Engineer: The target is a KilA-N DNA-binding domain-containing protein from Halobacteriovorax, possibly just one domain: MSNKDILEVTNQIYIIRDQKVMFDFDLAEIYGIPVGRLNEQVKRNIERFPADFHFKLDSSELADFKSQNAIRSGVTMRKGVSPSVFTEQGAYALSFILRTPKAIKMGIFIARAFSHLRRFILKNENVMSELKNNDHLSKTFSNFEKQIEQSLVVIYKNNSNHQKKILSIEKRLKELERKLSISEIT

The starting minibinder is: MKAEEYRRTFNSLLKNGASSDEIKAFIHRLLVSAMNEDDNEDFSELMVELIRKDPVSAAFLAEFFGAF

Predicted structure:
Amino acid sequence: MSNKDILEVTNQIYIIRDQKVMFDFDLAEIYGIPVGRLNEQVKRNIERFPADFHFKLDSSELADFKSQNAIRSGVTMRKGVSPSVFTEQGAYALSFILRTPKAIKMGIFIARAFSHLRRFILKNENVMSELKNNDHLSKTFSNFEKQIEQSLVVIYKNNSNHQKKILSIEKRLKELERKLSISEIT
Amino acid sequence: MKAEEYRRTFNSLLKNGASSDEIKAFIHRLLVSAMNEDDNEDFSELMVELIRKDPVSAAFLAEFFGAF
Repeated sequence: MSNKDILEVTNQIYIIRDQKVMFDFDLAEIYGIPVGRLNEQVKRNIERFPADFHFKLDSSELADFKSQNAIRSGVTMRKGVSPSVFTEQGAYALSFILRTPKAIKMGIFIARAFSHLRRFILKNENVMSELKNNDHLSKTFSNFEKQIEQSLVVIYKNNSNHQKKILSIEKRLKELERKLSISEIT
Repeated sequence: MKAEEYRRTFNSLLKNGASSDEIKAFIHRLLVSAMNEDDNEDFSELMVELIRKDPVSAAFLAEFFGAF
């Protein structure tokens, strides 16, 4: 695989949900299989693809992609079917479930494309520094972090309430079992 | 496409009141060009300029670079 081929695959890496991902149809082309077959294999092996490896785009995310890539030629999407995307780990996990000699070579090639992207980010530390020192972004992200923290507190409290309800149900079940035993004697 | 051509395109997009989606599409094309260059210093300087000028560009680049 040439550096040009790695760069071409790197161009197929997008940011969705703050994650670097590749589309199922692009991965299917790289692996040399129909996208339907790729998605069947994922479905059959769904336990290997948690949400941080693989997810389907919602309608808003799909619209954003189409707007950002209005002039991208060769993009093929089935009408009425929302595409799936894969993170680096999800794309690598595909190489373990696809049973072709090409799958191993292409898995390594995809991993090298993600490595190329990481090196690009590291090479541009001045851009990263500017982003981290941007007052508007820092305030916006801090507010979002506060919202996430508040949501997690609510989830934690709800889980605690569920545990209390479970304990209460268990106590009631034990009491009913005791009453049934007494009834059997009498 | 050279970084200066992207700068001119960006200034035109801002002047014409481009939508957030149009700005994001432009930034993606800019990033692809920058990743294809061995020496991307001019692109780095342009990206810093966009971050300072335009909140939409800053937000998209923050996601891409994983700044937050």

Where does it sit?

Analyst: Binder helix 2 runs past target Asn11, Tyr14, Gln68 and Phe120. Helices 3 and 4 and the tail meet a largely hydrophobic stretch from target Leu117 to Phe141. All structures and binding changes here are computed, not measured.

Engineer: What does Asn36Ala/Glu37Ile do to the interaction?

Analyst: Nothing notable; it is predicted to hold. Binder Asn36 grazes target Leu7 and Asn11, and alanine still grazes Leu7. Either residue at 37 only skims target Lys123, so little changes. The starting design remains the parent, the best so far.

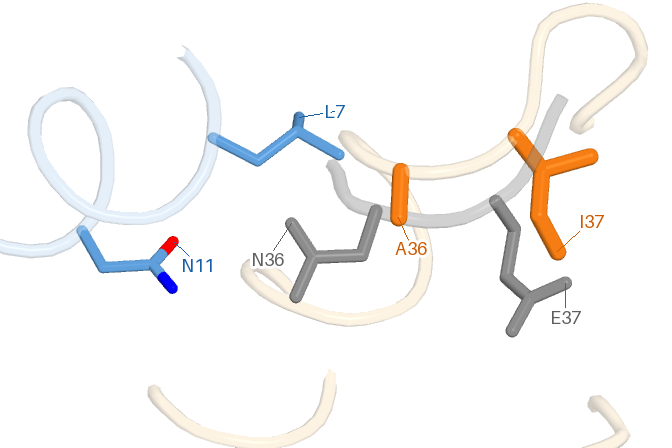
Asn36Ala/Glu37Ile near target Leu7 and Asn11, with old side chains gray, new ones orange and target residues blue. Each close-up shows one of several predicted models, with close polar atoms joined by dashes; the text goes by what most predictions agree on, which may be fewer bonds.

Engineer: Is the binder worse after Phe60Thr/Phe68Leu?

Analyst: No, predicted binding is about the same, and the parent stays. Position 60 has no lasting contact either way. Binder Phe68 lies against target Leu131, Leu137, Ser138 and Phe141, while leucine keeps only Leu137. New contacts from binder Ile51 to target Asn134 may compensate.

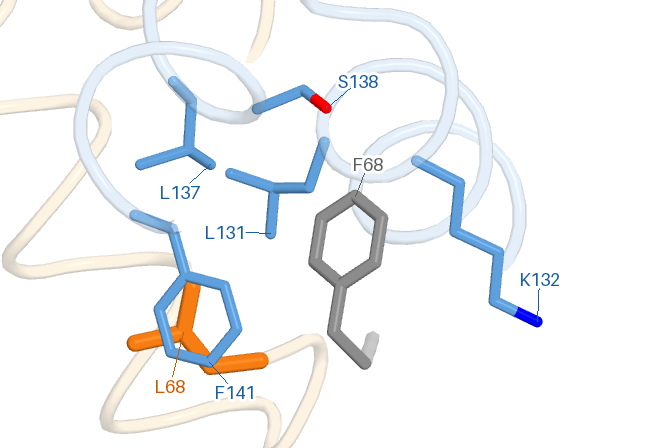
Phe68Leu with target Leu131, Leu137, Ser138 and Phe141.

Engineer: How does Glu45Leu/Phe64Leu affect binding strength?

Analyst: Predicted strength decreases, and the variant cannot be placed reliably. Binder Glu45 only brushes target Asn126, whereas Phe64 nestles against target Ile15, Leu117 and Phe120. Losing that ring is the likelier cause.

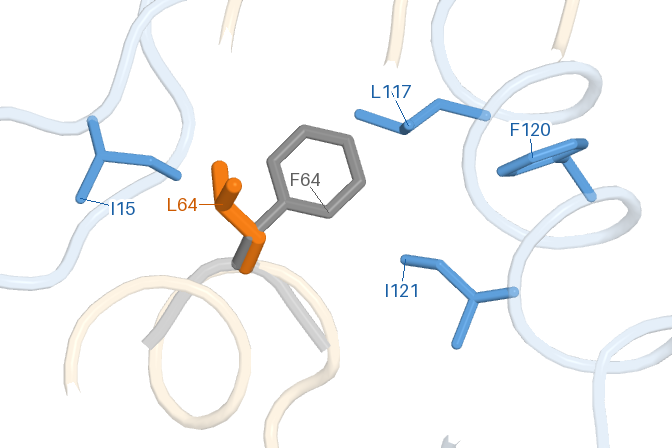
Phe64Leu with target Ile15, Leu117, Phe120 and Ile121.

Engineer: What does Asp21Asn/Val32Met do?

Analyst: It tightens the modelled interaction and becomes the parent. Binder Asp21 sits near target Asp64, another negative charge; neutral asparagine rests against target Ser67 and Gln68. Met32 keeps valine's contact with target Asn11. Relieved repulsion is a plausible reason, though neither edit is isolated.

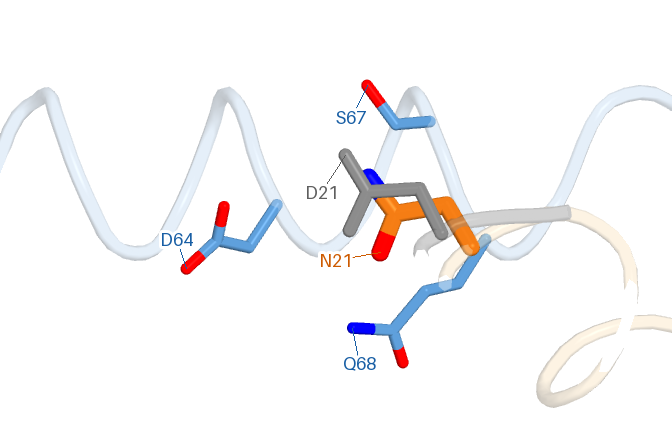
Asp21Asn with target Asp64, Ser67 and Gln68.

Engineer: Does Lys2Ser/Glu37Ala make a worse binder?

Analyst: Yes, predicted binding is far worse, with no dependable placement. Binder Lys2 has no persistent target contact and Glu37 only skims target Lys123, so the contacts don't explain it.

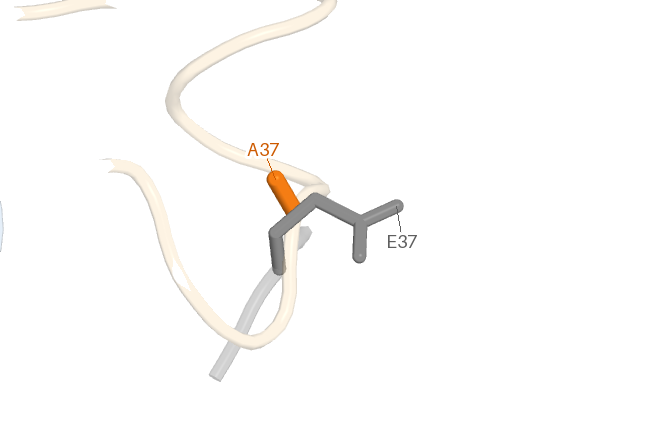
Glu37Ala, with no target residue near enough to draw.

Engineer: What is the impact of Val48Ile/Ala67Ser?

Analyst: Computed binding strength decreases. Ile48 meets target Asn126, Val127 and Glu130, as valine does. Position 67 trades a nonpolar contact with target Leu131 for a hydrogen bond to target Lys20, and binder Phe68 leaves target Leu137. The shifted tail may be the cost.

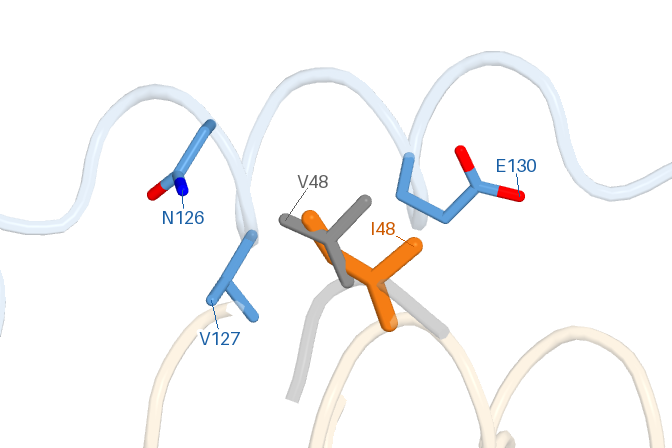
Val48Ile with target Asn126, Val127 and Glu130.

Engineer: What happens to the interaction with Glu63Gln/Phe65Ile?

Analyst: It is predicted to loosen. Gln63 replaces a repulsion from target Asp18 with a hydrogen bond, which looks helpful. But binder Phe65 spans target Ile121, Asn124, Val127 and Leu131, while isoleucine keeps only Ile121 of these, turning toward Arg118, Leu122 and Met128. That rearrangement may outweigh the bond.

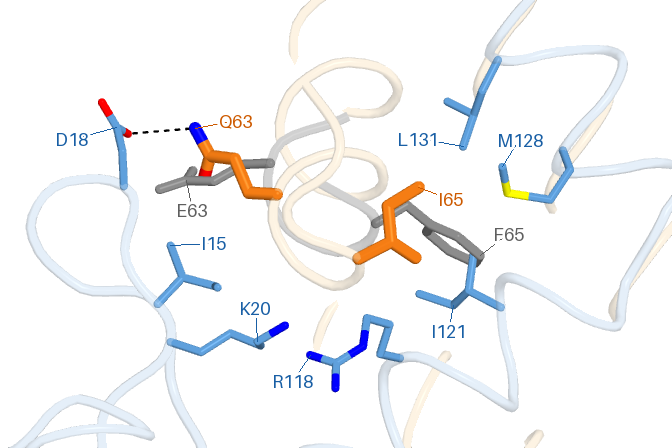
Glu63Gln/Phe65Ile with target residues including Asp18, Ile121, Met128 and Leu131.

Engineer: Is binding worse with Ala34Gly/Asp38Gln?

Analyst: Yes, far worse in the prediction, which finds no trustworthy arrangement. Binder Ala34 touches target Phe120, and Asp38 lies just within reach of target Lys123. Glycine removes a methyl group and may weaken the helix, while glutamine removes a charge; either could matter.

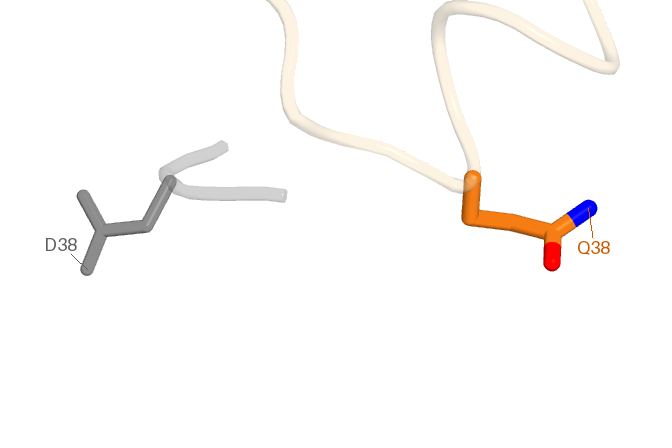
Asp38Gln laid onto the parent's pose, with no target residue near enough to draw.

Engineer: How does Val48Ile/Ala62Phe change binding strength?

Analyst: The expected strength falls. Ile48 again keeps valine's partners. Phe62 presses against target Leu131 and Leu137, which alanine hardly reaches, but binder helix 2 loses contacts with target Gln68 and Tyr14. The added bulk may tilt the binder.

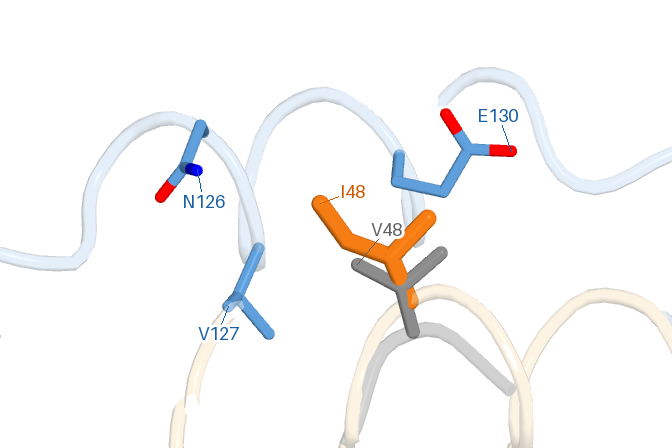
Val48Ile beside target Asn126, Val127 and Glu130.

Engineer: What does Pro55Lys/Ala62Phe do?

Analyst: It greatly loosens the predicted interaction, leaving the placement uncertain. Binder Pro55 rests against target His136, and lysine replaces that rigid ring with a flexible, charged chain. Phe62 may again crowd target Leu131 and Leu137, though it never appears alone.

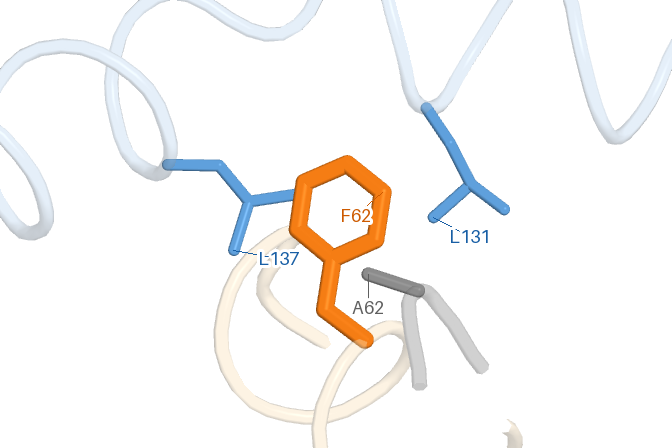
Ala62Phe laid onto the parent's pose, with target Leu131 and Leu137.

Engineer: Is Arg52Glu/Phe65Met worse than the parent?

Analyst: Yes, it is modelled as binding far worse, without a credible pose. Binder Arg52 forms a salt bridge with target Glu130, which glutamate would turn into repulsion. Methionine also removes the ring lying across target Ile121, Val127 and Leu131. Both could contribute.

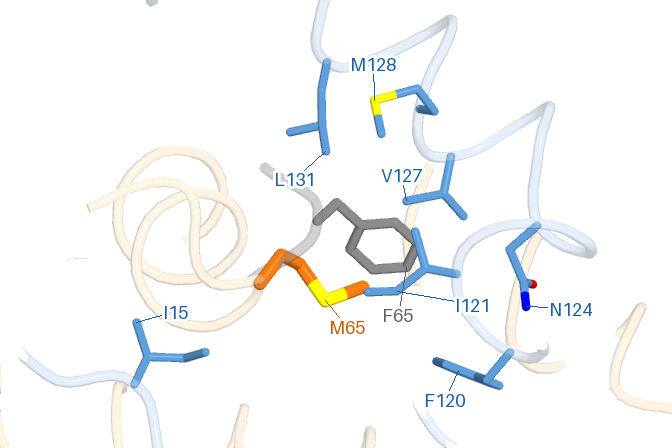
Phe65Met laid onto the parent's pose, with target residues including Ile121, Val127 and Leu131.

Engineer: What is the impact of Ala25Gly/Met35Ala?

Analyst: Predicted binding strength increases greatly, making this the parent. Gly25 largely gives up alanine's contact with target Gln68. Ala35 drops methionine's contacts with target Thr10 and Leu117, but keeps Phe120 and the backbone hydrogen bond to His116. Binder Asn21 gains a hydrogen bond to target Asp64, and binder His28 one to the backbone of target Ile13. Together, the smaller residues may let helix 2 settle closer.

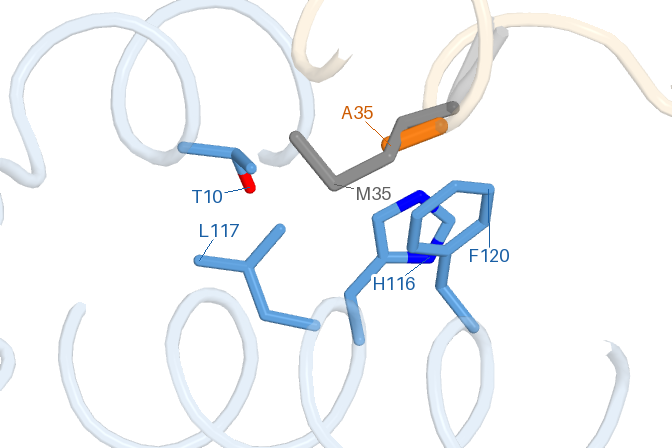
Met35Ala with target Thr10, His116, Leu117 and Phe120.

Engineer: What does Ala35Ile/Glu63Arg do to the interaction?

Analyst: It loosens it sharply in the prediction, although Arg63 turns the repulsion from target Asp18 into a salt bridge. Ile35 still touches target Phe120 but loses the bond to His116, and binder Asp38 loses its backbone bond to target Lys123. A branched side chain may prop this end of the helix away.

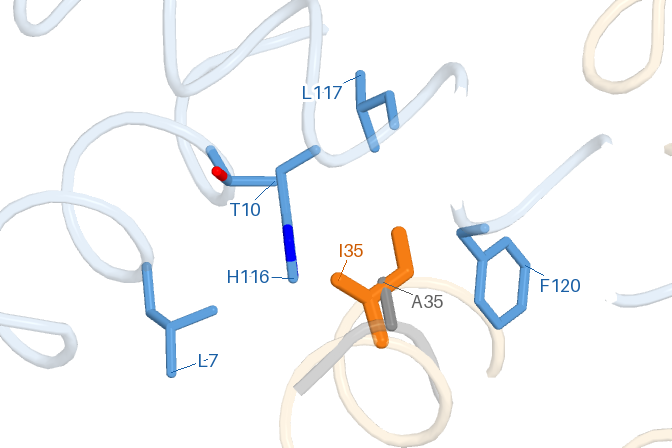
Ala35Ile with target Leu7, Thr10, His116, Leu117 and Phe120.

Engineer: Does Leu31Phe/Val48Met leave the binder worse?

Analyst: Yes, computed binding is far worse. Phe31 adds target Ile121 to leucine's contact with Phe120, and Met48 keeps valine's partners. However, binder Asp38 loses its bond to target Lys123, and binder Leu61 leaves target Leu131. Larger side chains may disturb the fit.

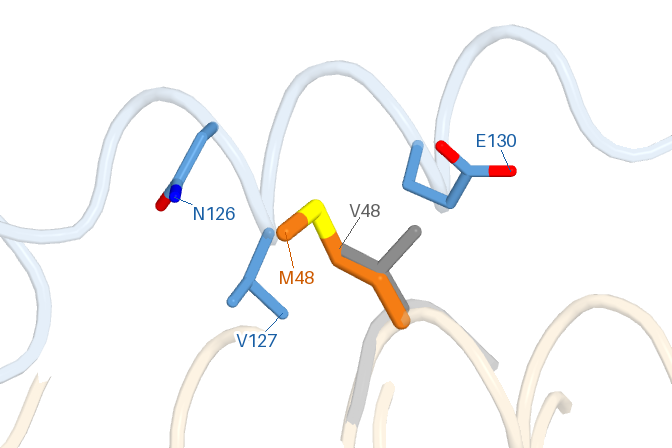
Val48Met with target Asn126, Val127 and Glu130.

Engineer: How does Glu37Asp/Met47Ile affect strength?

Analyst: Predicted strength drops steeply. Asp37 loses a marginal contact with target Lys123, Ile47 touches target Val127 as methionine does, and binder Phe68 leaves target Phe141. These modest changes don't explain so large a fall.

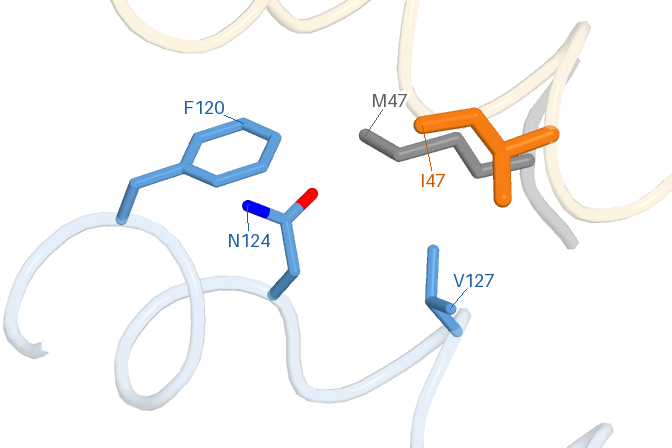
Met47Ile with target Phe120, Asn124 and Val127.

Engineer: What does Ile51Thr/Phe64Leu do?

Analyst: It greatly loosens the modelled interaction. Thr51 keeps isoleucine's contacts with target Glu130 and Leu131 and adds a backbone hydrogen bond to Asn134. Binder Phe64 reaches target Ile15, Lys20, Leu117, Phe120 and Ile121, whereas leucine retains only Ile15. As in the earlier Phe64Leu trial, the missing ring is the likely cause.

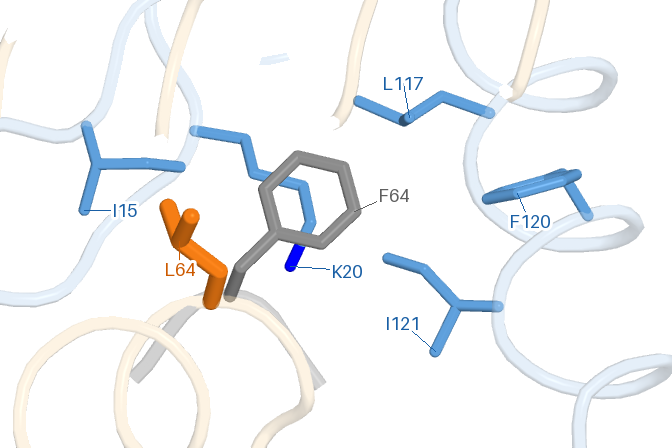
Phe64Leu with target Ile15, Lys20, Leu117, Phe120 and Ile121.

Engineer: Which design is best overall?

Analyst: The one carrying Asp21Asn/Ala25Gly/Val32Met/Met35Ala, predicted to bind far better than the start, with a confidently modelled interface: MKAEEYRRTFNSLLKNGASSNEIKGFIHRLLMSAANEDDNEDFSELMVELIRKDPVSAAFLAEFFGAF

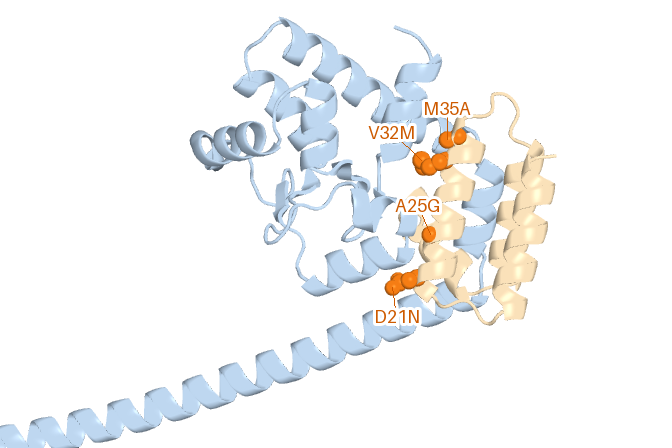
The final complex, target pale blue and binder pale orange, with side chains that differ from the start as orange spheres.

Engineer: What does this target want from a binder?

Analyst: Since the edits come in pairs, each preference is an inference. The predictions favor aromatic rings at binder 64 and 65, covering target Ile15, Leu117, Phe120, Ile121, Val127 and Leu131. Around them, they favor modest hydrophobic residues such as Leu31, Val48 and Ile51, and a positive Arg52 facing target Glu130. Helix 2 does best with neutral Asn21 near target Asp64, Met32 against target Asn11, and small residues at 25 and 35, preserving backbone bonds to target His116 and Lys123.

They disfavor extra bulk at binder 31, 48 and 62, branching at 35, negative charge at 21 or 52, and giving up either central ring, even when a new hydrogen bond appears elsewhere.